# A nanobody against archaeal ribosomal protein eL8

The nanobody covers a mostly helical surface of an archaeal ribosomal protein eL8/eL30/eS12/Gadd45 domain-containing protein, where exposed hydrophobic side chains lie among charged ones. Every structure and effect on binding described here comes from computation, not experiment.

Target sequence: MAKKKDVGEELKVLRQKVQDGKAIVGKERVLKQLKSGTLSKVFLSSNCPEKVKEDIQYYAQLAKIPVIELEQNNVELGLFCKKNYFISVVGSIGE

Starting nanobody: QVQLQESGGGLVQAGGSLRLSCAASGNISDIDSLGWYRQAPGKEREFVAAIQRNGSAGYADSVKGRFTISRDNAKNTVYLQMNSLKPEDTAVYYCASIDGLYWGQGTQVTVSS

Folding the sequences together gives this model.
């Protein structure tokens, strides 16, 4: 189980990926990329719907991609990704 | 280092209004989004609102339509205008970066019925 400090460091990584244009936002896009094998990590909002979380975790396990459960909700994550809409799922590319 | 200083808390009657301010200082260039969180006695801290440097804002459902977050980038200050206050809004309000790394000391808001 990740500590709060460790989750904060993962959020710094996500911020850099957003700045570099290497963040894929949205459940459908992330699921597609998990099946094609191009993601390095997946981030979930604290209020990600359980069914969405289960689907993401299933395909991420098959792809051997770590899933990070953030303390931020979908409003906060949307703002963090510089979007004006709610985001429950974000994937990062590279590394 | 980033310092966040809240002000503007106090006692107000239900239905009233209050405006909170959060002045940010230090190495603030790395902070894109600031927000307000609140914690009532015996409850977990909860998200209230946050705003990006470009002015885009998001709100918790419980405050949407009643609270407005805004910012003045020249003053590095974020504001929370709280209208139509209810006793349920009583809490300590904290200014924080949405990544959870920087927190203010909090300001008490008390809404009497």
């Amino acid at each position: 189980m990740a500590k709060k400090k460790d989750v904060g460091e993962e959020l710094k990584v996500l911020r850099q990926k957003v700045q570099d244009g290497k963040a894929i936002v949205g459940k459908e896009r992330v699921l597609k990329q998990l099946k094609s094998g191009t993601l390095s990590k997946v981030f979930l909002s604290s209020n990600c719907p359980e069914k969405v979380k289960e689907d993401i975790q299933y395909y991420a396990q098959l792809a051997k991609i770590p899933v990070i459960e953030l303390e931020q909700n979908n409003v906060e994550l949307g703002l963090f990704c510089k979007k004006n809409y709610f985001i429950s799922v974000v994937g990062s590319i590279g590394e | 280092q980033v310092q966040l200083q809240e002000s503007g808390g106090g006692l107000v009657q239900a239905g009233g209004s209050l405006r909170l301010s959060c002045a940010a200082s230090g190495n603030i260039s790395d902070i894109d989004s600031l927000g307000w969180y609140r914690q009532a006695p015996g409850k977990e801290r909860e998200f209230v609102a946050a705003i990006q440097r470009n002015g885009s804002a998001g709100y918790a459902d419980s405050v949407k339509g009643r609270f407005t977050i805004s910012r003045d980038n020249a003053k590095n200050t974020v504001y929370l205008q709280m209208n139509s206050l209810k006793p349920e809004d009583t809490a300590v309000y904290y200014c924080a970066s949405i990544d959870g790394l920087y927190w203010g000391q909090g300001t008490q808001v008390t809404v009497s019925s």

Numbering is sequential along each chain, not an antibody scheme, and residues belong to the binder unless marked as the target's.

Initially, framework residues Y37 and F47 rest against target E76, with Y37 hydrogen-bonding to it and F47 also meeting target V75. In CDR1, D32 forms a salt bridge with target K82, while Q52 in CDR2 engages target L79. CDR3 contributes I98 and D99. Each variant is made from, and compared with, the best design so far, called the parent sequence.

## CDR3 and the neighboring loops

Is predicted binding preserved, improved, or reduced following Y59F and I98S? Greatly reduced. In the parent sequence, Y59 in CDR2 only grazes target V75, whereas I98 lies against target L79 and F80. Serine would give up that hydrophobic cover, but the variant has no reliable modelled pose, and neither change is isolated.

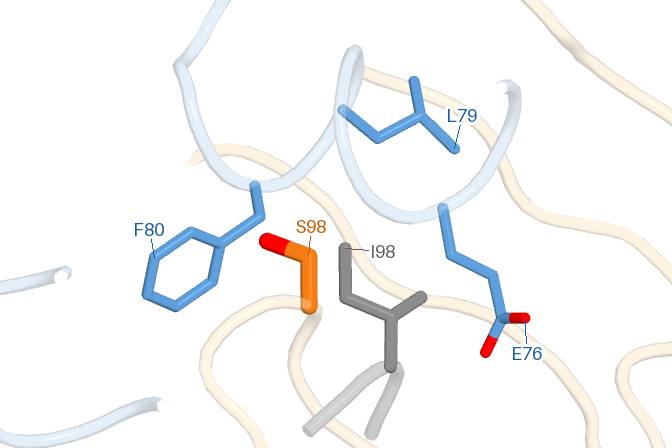
I98S is shown with target E76, L79 and F80, with the old side chain gray, the new one orange and the target's residues blue. Only one of the repeated predictions is pictured each time, with dashes for its possible hydrogen bonds; some don't hold up in repeat predictions, and the text doesn't count them.

Is this binder improved by G100H? It appears so, in the prediction. Glycine at this CDR3 position hardly reaches target Q72. Histidine packs against target E71 and Q72 and hydrogen-bonds to target E71 and E76, so its ring likely suits this acidic patch as a donor. Q52 also gains a hydrogen bond to the backbone of target K83. G100H is carried forward.

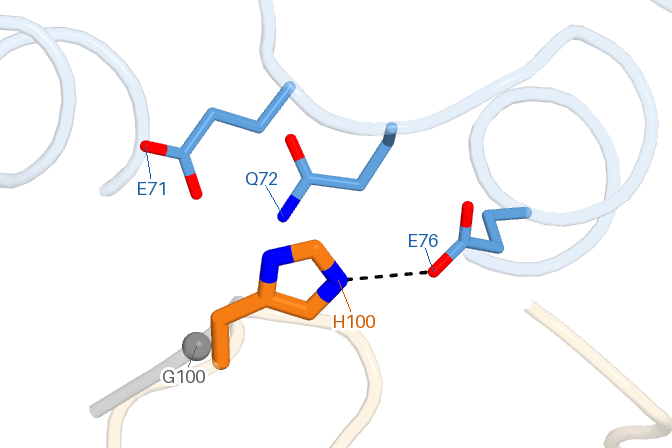
G100H is shown with target E71, Q72 and E76.

Is S33K with H100E something I'd regret ordering? Probably; predicted binding gets far worse. No dependable complex emerges. Glutamate would face target E71 and E76 with a like charge, a plausible source of repulsion. Lysine also adds charge in CDR1, where S33 brushes the hydrophobic target L79, so either change could contribute.

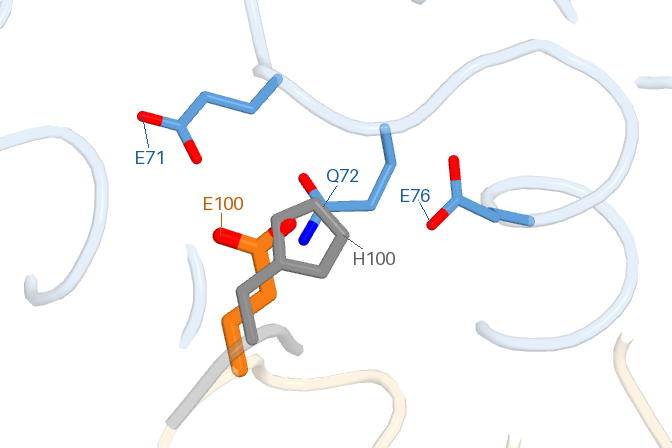
H100E is overlaid on the parent's pose beside target E71, Q72 and E76.

Is modelled binding preserved, improved, or reduced following S56G and D99I? Improved. Position 99 trades a salt bridge with target R15 for packing against target L11, K12 and F80 and a backbone hydrogen bond to target Q72. Covering those nonpolar surfaces may explain the gain, though S56G, still only skimming target L79 from CDR2, could share the credit. Elsewhere, the D30 backbone bonds to target R15, L101 meets target K12, and Q52 loses its bond to target K83. Both changes join the parent sequence.

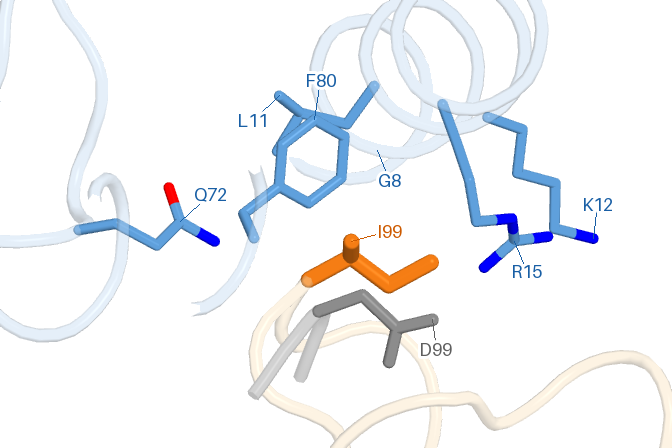
D99I is shown with target L11, K12, R15, Q72 and F80.

Is this binder improved by I98P? It appears not; computed binding worsens sharply, and the binder cannot be placed with confidence. Besides its hydrophobic contacts, I98 makes a backbone hydrogen bond to target Q72. Proline lacks an amide hydrogen and restricts the backbone, so it may disturb both that bond and the loop's shape.

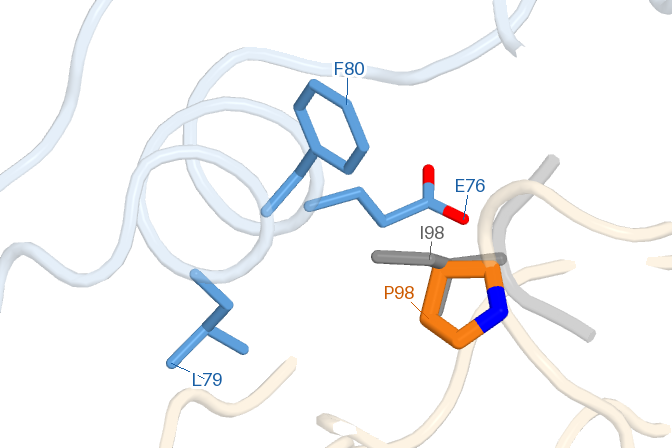
I98P is shown with target E76, L79 and F80.

Would I regret ordering H100G, binding-wise? Probably; predicted binding gets worse. Returning to glycine removes the hydrogen bonds to target E71 and E76 and leaves this position without a lasting contact. D32 also loses its salt bridge with target K82, and I99 its packing against target K12, suggesting that histidine helps steady the wider interface.

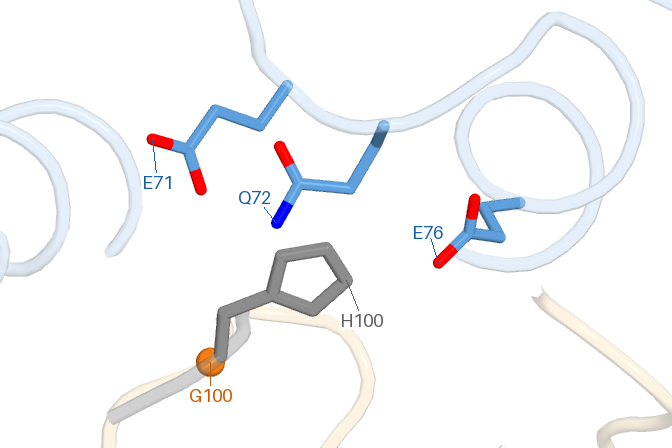
H100G is shown with target E71, Q72 and E76.

## CDR2 and the edges of the interface

Is predicted binding preserved, improved, or reduced following A50L and L101Y? Greatly reduced. A50 in CDR2 sits just within reach of target L79, while L101 in CDR3 lies against target G8 and K12. Both replacements are bulkier and might crowd the interface, but there is no trustworthy pose to confirm this.

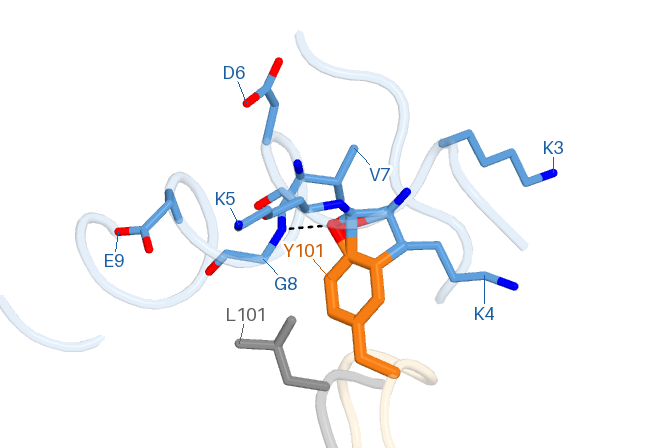
L101Y is shown with the target stretch from K3 to E9.

Is this binder improved by G56D with H100Q? It appears not; modelled binding is far worse, with no convincing arrangement of the complex. Glutamine can form hydrogen bonds but may not reproduce the ring's fit against target E71 and Q72. Aspartate, meanwhile, brings a charge near target L79. Their effects cannot be separated.

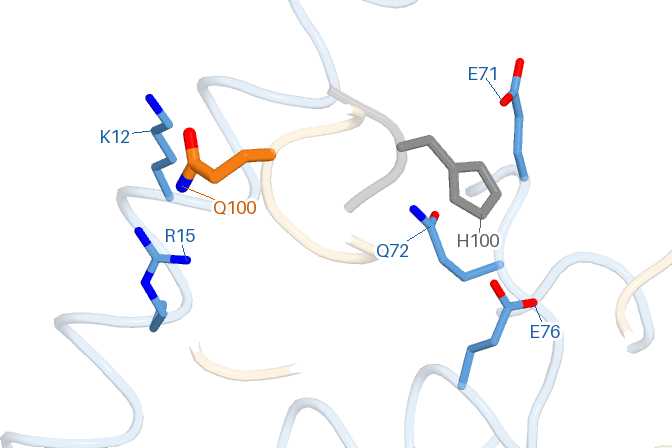
H100Q is overlaid on the parent's pose near target E71, Q72 and E76.

Are D30N and G58I changes I'd regret ordering together? Probably; expected binding falls steeply, and the pose is uncertain. D30 in CDR1 contacts target R15 through its backbone, which asparagine could in principle still do. G58 in CDR2 lightly meets target V75 and L79, where a branched side chain may fit poorly.

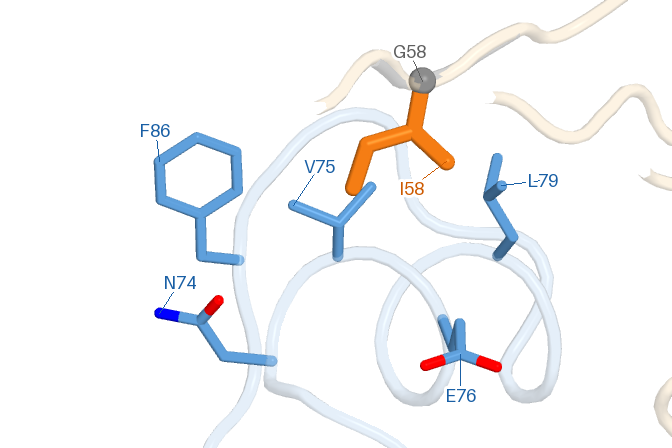
G58I is overlaid on the parent's pose near target V75, L79 and F86.

Is computed binding preserved, improved, or reduced following G58E alone? Greatly reduced. This single change is enough to leave the binder without a reliable placement. Glycine may be needed for a close approach to target V75 and L79, or for a backbone shape that other residues adopt less easily.

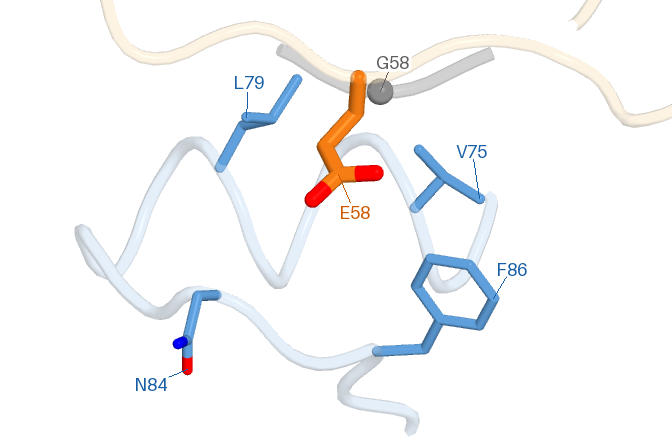
G58E is shown with target V75, L79, N84 and F86.

Is this binder improved by D30S, S33I, N54D and L101E? It appears so; predicted binding strengthens. I33 packs against target L79, which serine only brushed, and E101 replaces leucine's packing with a salt bridge to target K12. Both are sensible chemical matches, though neither is tested alone. S30 gives up the backbone bond to target R15, and position 54 in CDR2 has no persistent contact before or after. I98 shifts its packing from target L79 and F80 to target E76. All four changes enter the parent sequence.

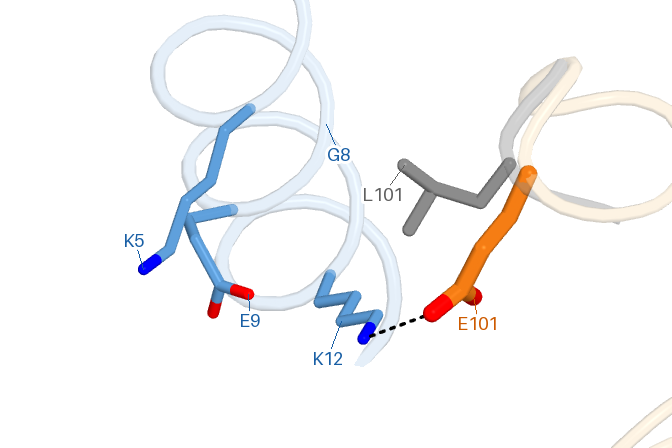
L101E is shown with target K5, G8, E9 and K12.

Would I regret ordering Q52Y with H100G? Probably; modelled binding gets far worse, and no clear pose is found. Q52 both rests against target L79 and hydrogen-bonds to its backbone, a geometry that a rigid tyrosine may not match. Glycine again removes the ring that engages the target's acidic patch.

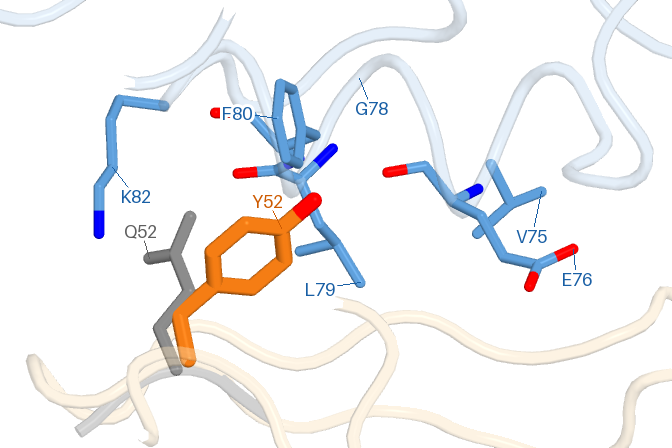
Q52Y is overlaid on the parent's pose near target L79, F80 and K82.

Is predicted binding preserved, improved, or reduced following S30W, A50I, A57E and G58L? Greatly reduced. All four original residues are small and make only glancing contact: S30 with target R15, and the CDR2 trio around target L79. Enlarging them may spoil the fit, consistent with G58E, but the model is too uncertain to locate the trouble.

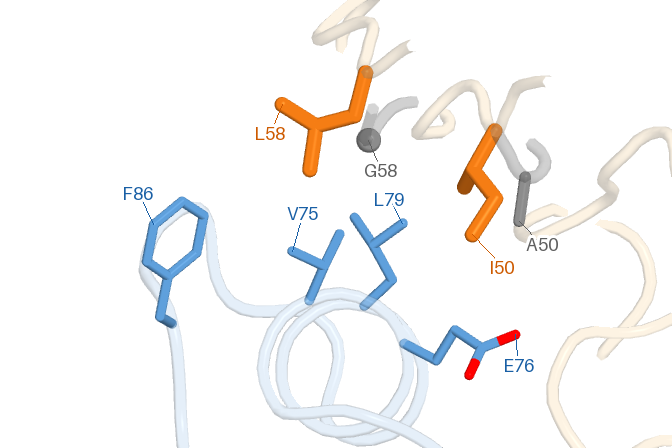
G58L and A50I are shown with target V75, E76, L79 and F86.

## The salt bridges and the central helix

Is this binder improved by D32T, A50E, I98A and E101D? It appears not; computed binding drops sharply, without a credible pose. Threonine removes the charge paired with target K82, and aspartate shortens the reach toward target K12. Alanine offers target E76 less packing surface, while E50 puts an acid near target L79. Any of these could matter.

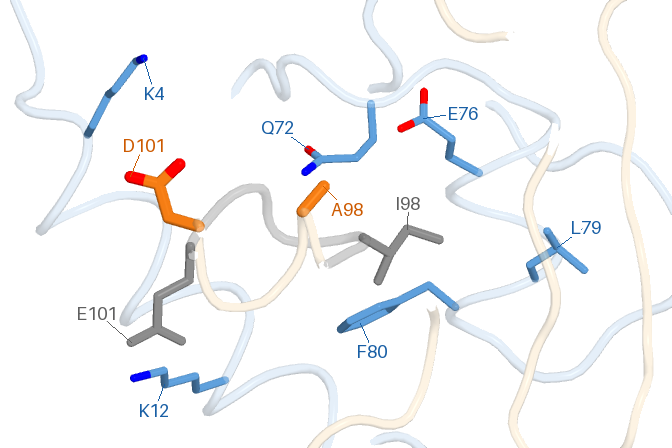
I98A and E101D are overlaid on the parent's pose near target K12, Q72 and E76.

Is a variant with D32R, G56Q, A57T and I98T something I'd regret ordering? Probably; predicted binding gets far worse. Arginine would turn attraction to target K82 into repulsion, T98 is smaller and more polar than isoleucine, and the CDR2 changes add bulk near target L79. With no dependable structure, these remain possible causes only.

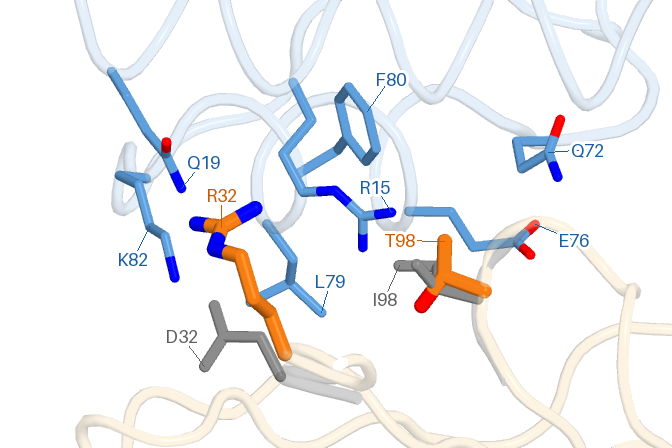
I98T and D32R are overlaid on the parent's pose near target R15, E76, F80 and K82.

Is modelled binding preserved, improved, or reduced following G56Q and G58L? Greatly reduced. Where the glycines made little contact, Q56 packs against target L79 and bonds to the backbone of target K83, and L58 meets target V75, L79 and N84. D32 gains a salt bridge with target R15, and I98 regains target L79. These added contacts do not explain the loss.

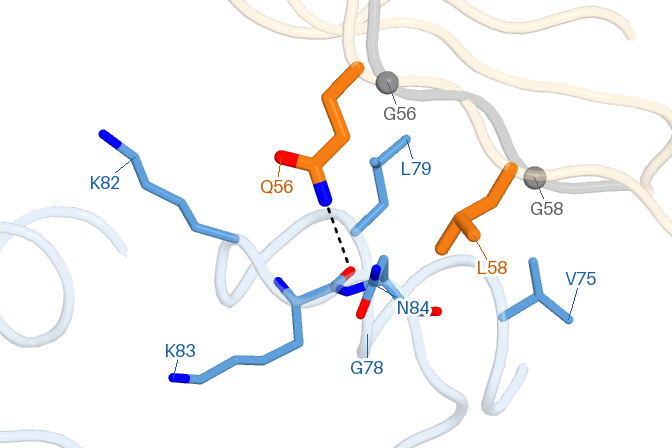
G58L and G56Q are shown with target V75, L79, K83 and N84.

Is this binder improved by I98V with H100G? It appears not; expected binding is far worse. Valine keeps the backbone bond to target Q72 and the packing against target E76, but glycine loses the bonds to target E71 and E76. I99 lets go of target K12, while I33 picks up target F80. The drop exceeds that of H100G alone, so valine may add a cost, although the parent sequence also differs.

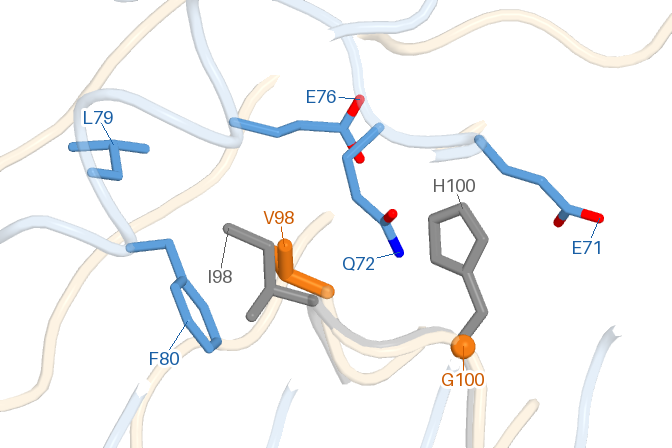
I98V and H100G are shown with target E71, Q72, E76, L79 and F80.

Would I regret ordering Q52M with H100G, binding-wise? Probably; computed binding gets far worse. Methionine lies against target L79 and K82 but cannot make glutamine's hydrogen bond to the backbone of target L79, and G100 holds no stable contact. The added packing apparently fails to offset the losses at the two positions.

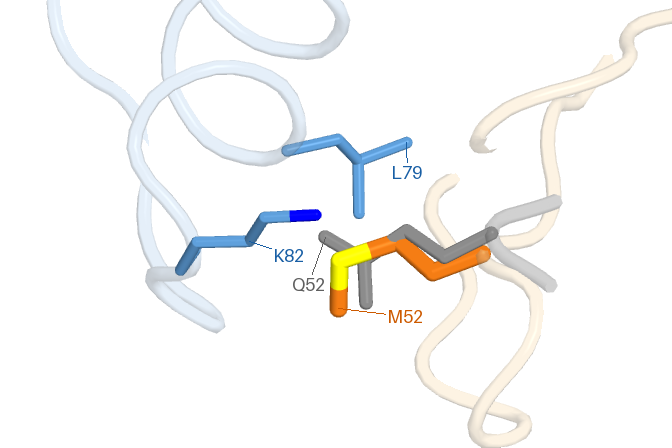
Q52M is shown with target L79 and K82.

Is predicted binding preserved, improved, or reduced following I33L, I99V, H100K and E101P? Greatly reduced, with no well-defined complex. L33 alters the shape facing target L79, and V99 offers less surface to target L11 and F80. Lysine complements the acidic patch in charge but lacks histidine's ring, while proline removes the salt bridge to target K12 and may distort CDR3. No single cause can be assigned.

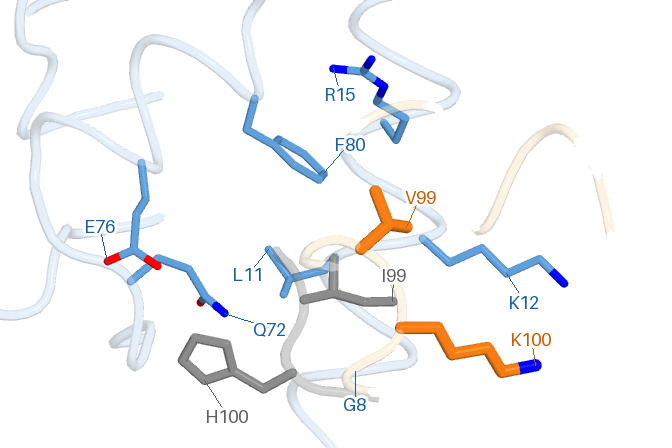
I99V and H100K are shown with target L11, K12, Q72, E76 and F80.

## The whole interface

The best design carries D30S, S33I, N54D, S56G, D99I, G100H and L101E. It is predicted to bind far better than the starting nanobody, and its interface is modelled with confidence.

Final sequence: QVQLQESGGGLVQAGGSLRLSCAASGNISSIDILGWYRQAPGKEREFVAAIQRDGGAGYADSVKGRFTISRDNAKNTVYLQMNSLKPEDTAVYYCASIIHEYWGQGTQVTVSS

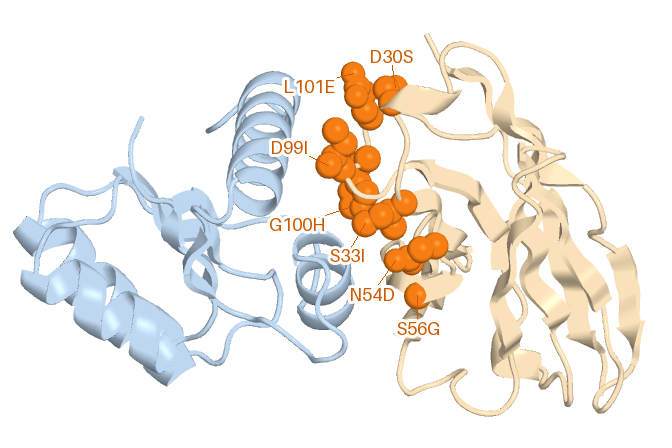
The final complex is shown with the target pale blue, the binder pale orange and the side chains that differ from the start as orange spheres.

The predictions favor a CDR3 that matches each patch it crosses: isoleucine at 98 beside target Q72 and E76, a hydrophobic I99 against target L11, K12 and F80, histidine at 100 bonding to target E71 and E76, and an acidic E101 opposite target K12. H100 has the clearest support, since it is both added and removed on its own. Around CDR3, the favored design covers target L79 with a hydrophobic I33 and a hydrogen-bonding Q52, pairs D32 with target K82, and keeps the aromatic Y37 and F47 against target E76. Framework R45 remains near the like-charged target K4, with an untested effect.

The predictions disfavor proline at 98, the loss of H100 and the replacement of G58. Larger residues at 50 and 57, or in place of G56, and changes to either salt bridge also fare poorly, though only in combinations. Near target V75 and L79, the computed results favor keeping these small CDR2 residues small, even when larger ones would make more contacts.